Substitutions in a minibinder against a NifU N-terminal domain protein

The target is the NIF system FeS cluster assembly NifU N-terminal domain-containing protein from Actinomycetota.

Target sequence: MRLEQMYQEVILDHYKNPQHKGLRDPFDSEVHHVNPSCGDELTLRVRLSADGETVEDVSYEAVGCSISQASTSVMAEEIVGRPVAEAMVKLQEFEKMIVSRGQEEGDEDIIGDGVAFSGVAKYPARVKCALLGWKAFQAATAEALEEK

Starting sequence of the 70-residue minibinder: SKETKRITRFQIRRLERARAKVKEKGKTEAYALVRRARELLAKKARGEITREEDDELDAVLAEVQRIADQ

Computed backbone of the complex, before any changes:
Amino acid sequence: MRLEQMYQEVILDHYKNPQHKGLRDPFDSEVHHVNPSCGDELTLRVRLSADGETVEDVSYEAVGCSISQASTSVMAEEIVGRPVAEAMVKLQEFEKMIVSRGQEEGDEDIIGDGVAFSGVAKYPARVKCALLGWKAFQAATAEALEEK
Amino acid sequence: SKETKRITRFQIRRLERARAKVKEKGKTEAYALVRRARELLAKKARGEITREEDDELDAVLAEVQRIADQ
Repeated sequence: MRLEQMYQEVILDHYKNPQHKGLRDPFDSEVHHVNPSCGDELTLRVRLSADGETVEDVSYEAVGCSISQASTSVMAEEIVGRPVAEAMVKLQEFEKMIVSRGQEEGDEDIIGDGVAFSGVAKYPARVKCALLGWKAFQAATAEALEEK
Repeated sequence: SKETKRITRFQIRRLERARAKVKEKGKTEAYALVRRARELLAKKARGEITREEDDELDAVLAEVQRIADQ
């Protein structure tokens, strides 16, 4: 099996079998983000530990293209249960790859299945799709931390 | 190789997601297939997998996924 074929299968699997999807209570912050170019819409909730240092849960509802939904599933899988500081490192690595126009492969040790999206970075129209969930998480977490 | 290690890591994560779904849905008929897939992935991670065993791995992973999606 070739690596690029495996990447497509990983994306499809996250689209068909999304991780952590479904809005859950309790939560600390909820944001609603859209990408009108692709018809993407995301409502995302974050719950942090009492001290704000750990991402205890990410839950979401999403409609839109397969890229935005699969990327959000990967983000949730990578981030839930991790320190907030680590989650931000993962976000930075994924964004660096996605905005690189295909010049960065991403570090699998940091973003796991997220490296499957390296080919998406070559298509400027899909960059916003790939980042939607990650940016929503960033916004929701910033809001949650401000209230602690 | 670097590519082979990356493919193996993806297969492990995909198997574990499918296993969780199989368990959640009570699809006990897949439990032996998950065990066999884990054995083959361990061999692959050690670089000890034969071509025939790698083909078996692909087939077992597909079957686990099919059951998980029911």

All structures and binding changes described here are computational predictions, not experimental observations.

The first mutant carries R17L, in helix 1 of the binder. In the starting design, which serves as the baseline, R17 forms salt bridges with target D13, E77 and D113 and lies against target H14 and Q19. R17L leaves predicted binding about the same. The leucine only grazes target E77, but binder R14 picks up target V10 and D13, which may offset the lost salt bridges. The baseline keeps R17.

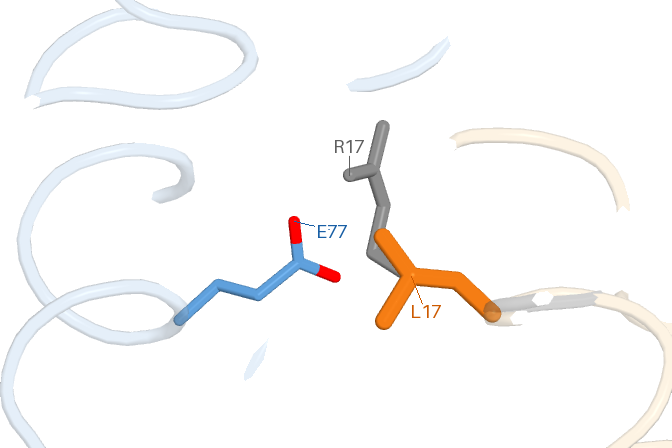
R17L beside target E77, with the old binder laid onto the new pose, the old side chain in gray, the new one in orange and the target residue in blue. Throughout, dashed lines are the polar contacts of just the one model drawn; the text goes by what most predictions agree on, which may be fewer bonds.

R14K, about one turn earlier in the same helix, replaces an arginine that pairs with target E9. In the R14K variant, predicted recognition of the target is essentially intact. The pose shifts, yet the lysine forms the same salt bridge, suggesting that either positive side chain can serve that pairing. The substitution is not carried forward.

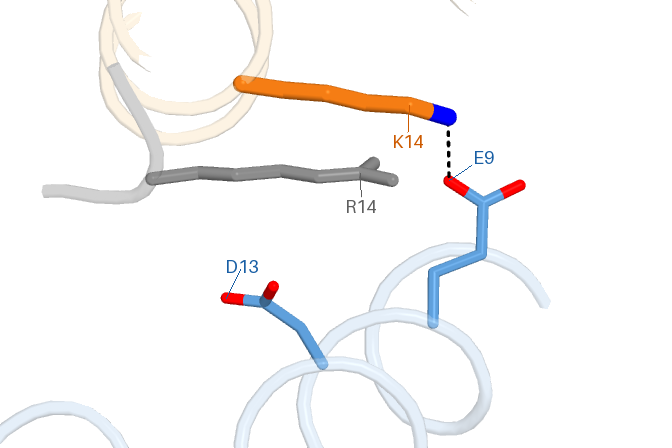
R14K with target E9 and D13.

R13K alters the neighboring arginine, which bridges to target E108 and D113 and rests against G112 and D113. On this prediction, R13K would make little difference to binding. The lysine stays with target D113 and exchanges E108 for E77. With several carboxylates in reach, a flexible positive side chain apparently has a choice of partners. The baseline is unchanged.

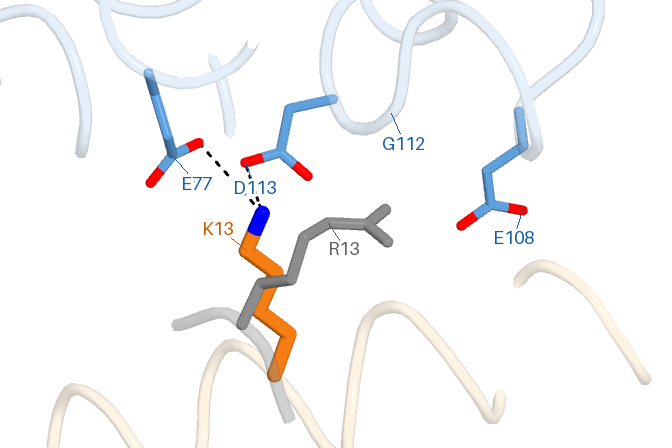
R13K with target E77, E108, G112 and D113.

R9K makes the same exchange a turn earlier, where the arginine lies against target E108 and forms salt bridges with E108 and D109. R9K makes predicted binding much stronger. The lysine retains only the bridge to D109, while binder F10 gains contact with target E108 and binder R14 reaches target V10 and D13. The smaller charged group may let the rest of the helix settle more favorably, although some contacts of binder E3 and R6 are lost. This mutant becomes the baseline.

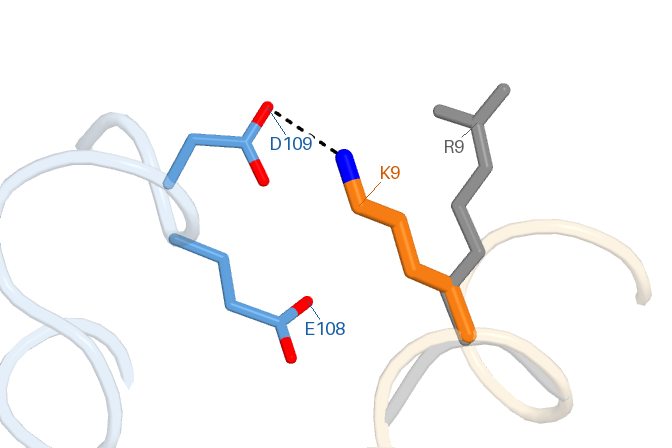
R9K with target E108 and D109, the old binder laid onto the new pose.

Q65H lies in binder helix 3, at a glutamine that only brushes target D13. In the Q65H variant, predicted recognition is much poorer. The histidine has no consistent partner on the target, and in helix 1 binder F10 loses target E108 while binder R14 loses target V10 and D113. The effect may be indirect, as these contacts do not clearly explain its size. Q65 stays.

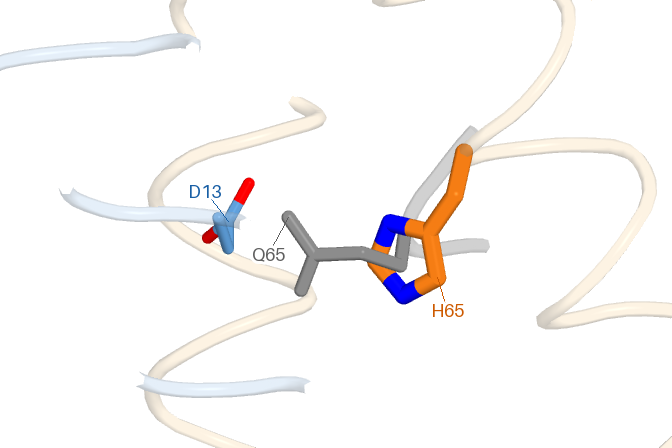
Q65H with target D13.

K9A removes the helix 1 lysine that pairs with target D109. On this prediction, K9A would make binding much weaker. The alanine cannot form a salt bridge and scarcely reaches target E108. The advantage of lysine over arginine is therefore unlikely to come from reduced bulk alone, and a positive charge beside this acidic patch probably matters too. K9 is retained.

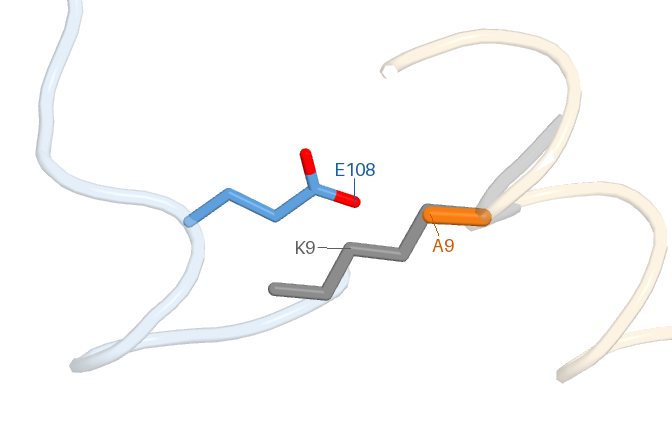
K9A with target E108, the old binder laid onto the new pose.

K21R, farther along helix 1, replaces a lysine in marginal contact with target Q19. K21R makes modelled binding stronger. The arginine forms a salt bridge with target D13 and both packs against and hydrogen bonds to target N17. Its broad guanidinium group can engage neighboring acceptors at once, which plausibly outweighs the contacts that binder R14 gives up. The baseline is now R9K+K21R.

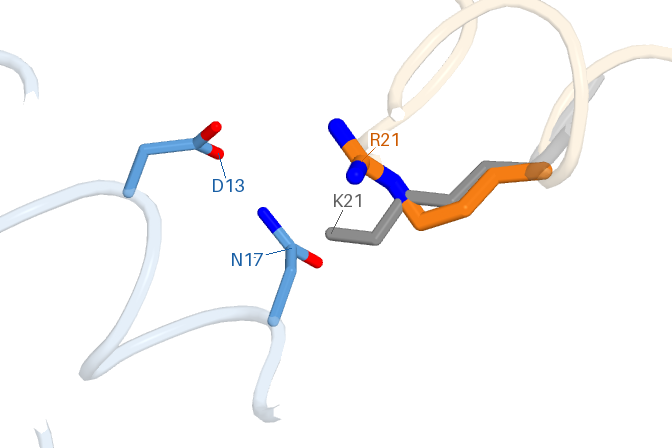
K21R with target D13 and N17, the old binder laid onto the new pose.

R14L puts a hydrophobic side chain in place of the helix 1 arginine that bridges to target E9. In the R14L variant, predicted recognition is better. The leucine lies against V10 and D13 on a target helix, and binder D69 gains a salt bridge with target K16. Exposed ion pairs compete with water and often contribute little, so covering this surface may be worth more than the bridge that arginine or lysine offers. R14L joins the baseline.

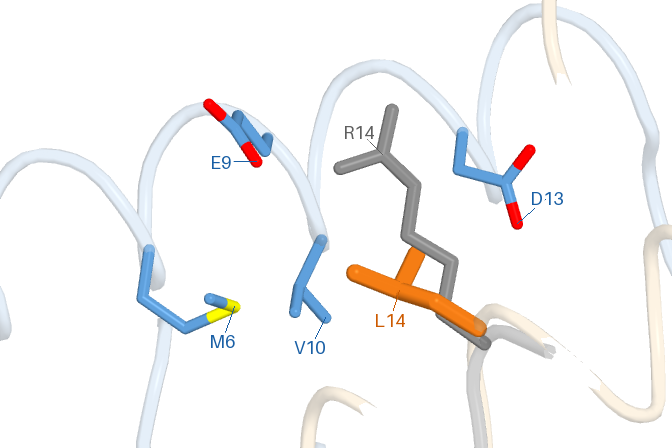
R14L with target M6, E9, V10 and D13.

R17Q returns to the helix 1 arginine that bridges to target D13, E77 and D113, touches H14 and Q19, and now also hydrogen bonds to H14. On this prediction, R17Q would make binding much weaker. The shorter, neutral glutamine only skims target D13 and E77. Leucine is tolerated here in the starting design, but that design has R14 to take over target D13, so the charge at position 17 may matter more once R14 is gone. The baseline keeps R17.

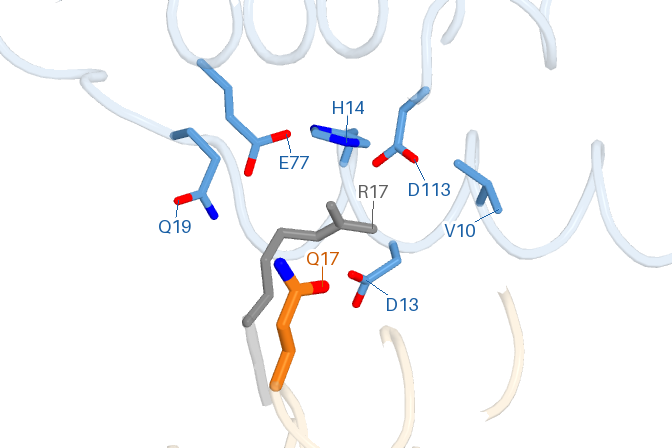
R17Q with target V10, D13, H14, Q19, E77 and D113.

F10H changes a helix 1 phenylalanine that sits among target L3, M6, Y7, V10, E108, D113 and V115. F10H makes computed binding much weaker. The histidine adds a hydrogen bond to target D113 but loses L3, E108 and V115, and binder R6 loses polar links to target Y7 and E108. A likely cause is the cost of burying a polar ring in a largely hydrophobic site. The substitution is set aside.

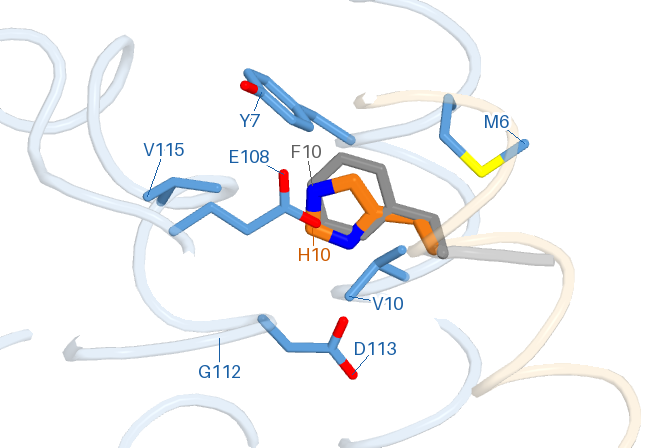
F10H with target M6, Y7, V10, E108, G112, D113 and V115.

R17F places an aromatic ring where the binder's arginine meets target D13, H14, Q19, E77 and D113. In the R17F variant, predicted recognition is much poorer. The complex cannot be modelled reliably, so no new contacts can be assigned. A rigid, uncharged ring may fit badly among these polar groups, but that is an inference from chemistry alone. R17 again stays.

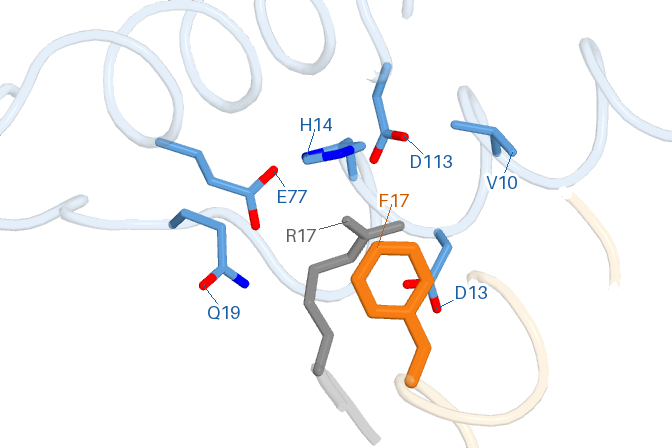
R17F with target V10, D13, H14, Q19, E77 and D113.

F10Y adds a hydroxyl to the binder ring whose neighbors include target M6, Y7, V10 and V115. On this prediction, F10Y would make binding much weaker. The tyrosine hydrogen bonds to target E108 but no longer packs against L3, E108 or V115. As with histidine, a new hydrogen bond seems unable to repay the cost of a polar group at this site. The baseline is unchanged.

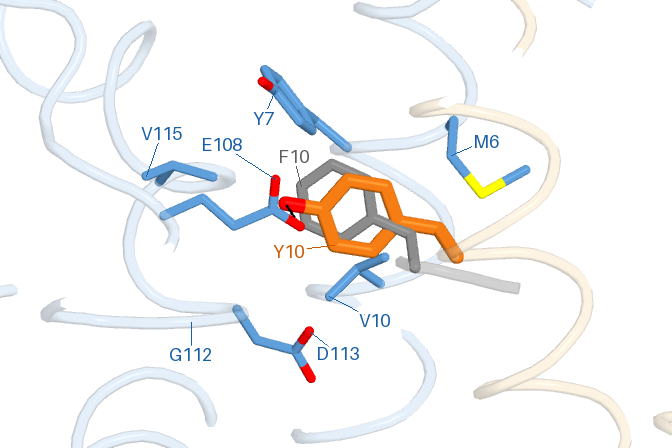
F10Y with target M6, Y7, V10, E108, G112, D113 and V115.

R13V replaces the helix 1 arginine that pairs with target E108 and D113 and leans on G112. R13V makes predicted binding weaker. The short, branched valine keeps no lasting contact with the target. Since lysine is tolerated here in the starting design, the position probably needs reach and positive charge more than arginine in particular. R13 is retained.

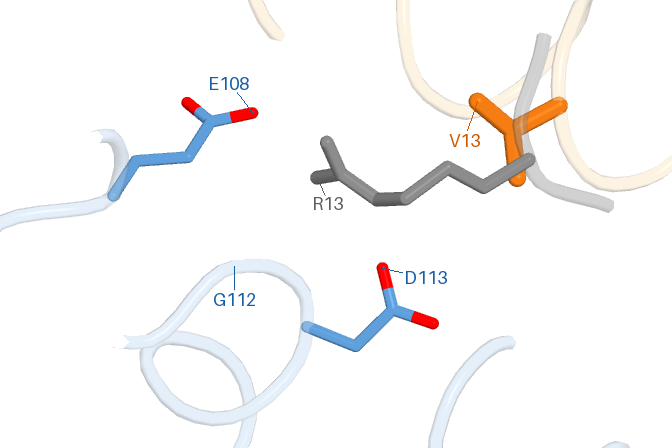
R13V with target E108, G112 and D113.

E3L, near the beginning of helix 1, changes a glutamate that rests against target L3. In the E3L variant, predicted recognition is poorer. The new leucine still touches target L3, but binder I7 loses that contact, and distant polar links from binder R21 to target N17 and from binder D69 to target K16 disappear. The local contact does not explain the decline, which may reflect a change in how the binder sits. E3 stays.

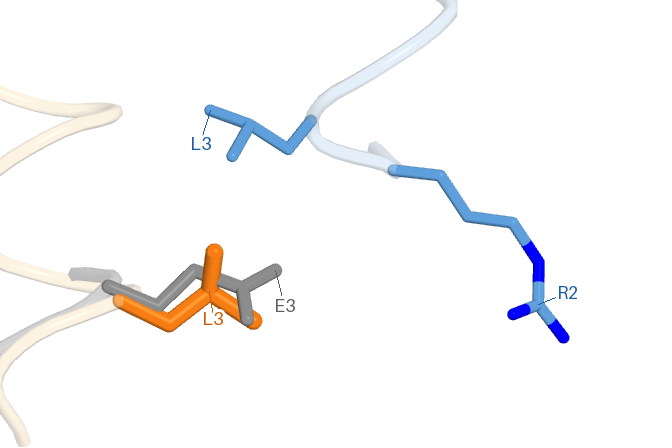
Binder E3L with target R2 and L3.

F10L exchanges the binder's aromatic ring, set among target L3, M6, Y7, V10, E108, D113 and V115, for a smaller aliphatic side chain. On this prediction, F10L would make binding stronger. The leucine keeps target M6, Y7, V10 and D113, while binder R6 gains packing against target Y7 and hydrogen bonds to the backbone of E105 and G106. Histidine and tyrosine pack against the same residues as leucine, so its advantage probably lies in being nonpolar, and perhaps in leaving more room for R6 than phenylalanine does. F10L enters the baseline.

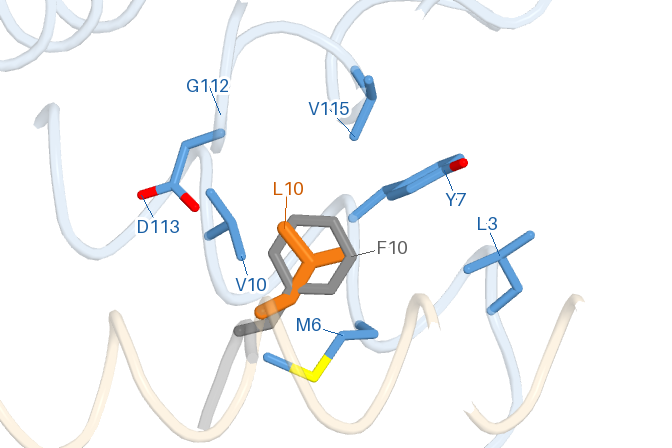
F10L with target L3, M6, Y7, V10, G112, D113 and V115.

I7V trims one carbon from a helix 1 isoleucine that contacts target L3 and M6. I7V makes no appreciable difference to predicted binding. The valine touches the same residues, suggesting that the extra carbon contributes little. The baseline keeps I7.

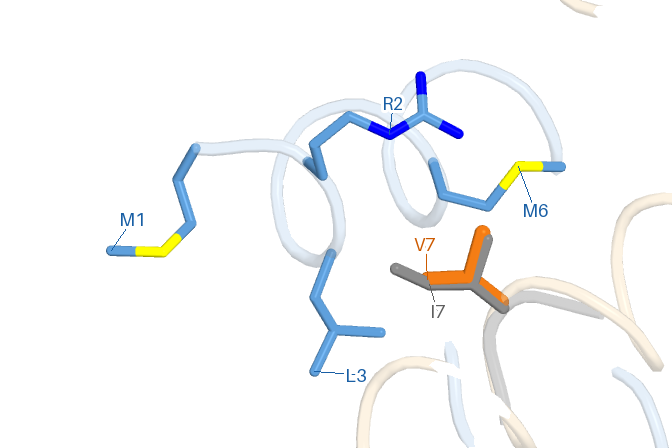
I7V with target M1, R2, L3 and M6.

The best design of the series is R9K+F10L+R14L+K21R. It is predicted to bind much more strongly than the starting design, and its interface is modelled with confidence.

Final sequence: SKETKRITKLQIRLLERARARVKEKGKTEAYALVRRARELLAKKARGEITREEDDELDAVLAEVQRIADQ

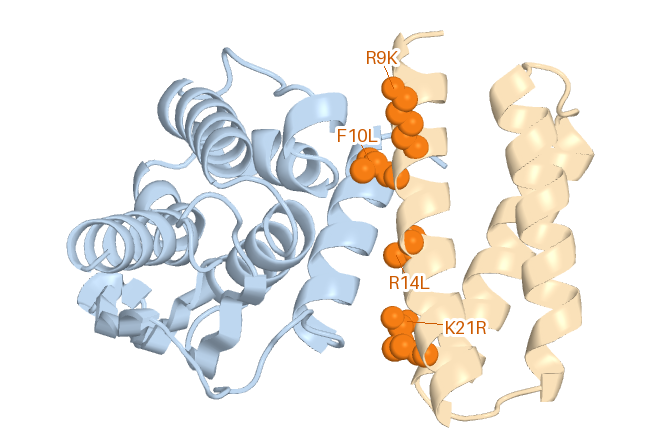
The whole final complex, with the target in pale blue, the binder in pale orange and the side chains of R9K+F10L+R14L+K21R as orange spheres.

Against this target, the predictions favor a binder helix with a compact hydrophobic center. Leucine is the preferred residue among those tried at binder position 10, where it meets target M6, Y7, V10 and D113. Isoleucine or valine at position 7 covers target L3 and M6, and leucine at position 14 lies against target D13.

Around that center, the predictions favor long, positive side chains facing the target's acidic residues. Binder R6 engages target Y7 and E108 and the backbone of the E105 and G106 loop, while binder R17 bridges to target D13, E77 and D113. Lysine is preferred at binder position 9, beside target E108 and D109, and arginine at position 21, beside target D13 and N17. Position 13 appears to accept either, and its arginine pairs with target E78 in the final design. Helix 3 adds support through binder D58, at the backbone of target M1, and D69, at target K16 and N17.

The predictions disfavor polar rings at binder position 10, short uncharged residues at 9 and 13, and glutamine or phenylalanine at 17, at least when position 14 is leucine. They also favor keeping binder E3 over leucine and Q65 over histidine, although the contacts give no clear reason for either preference.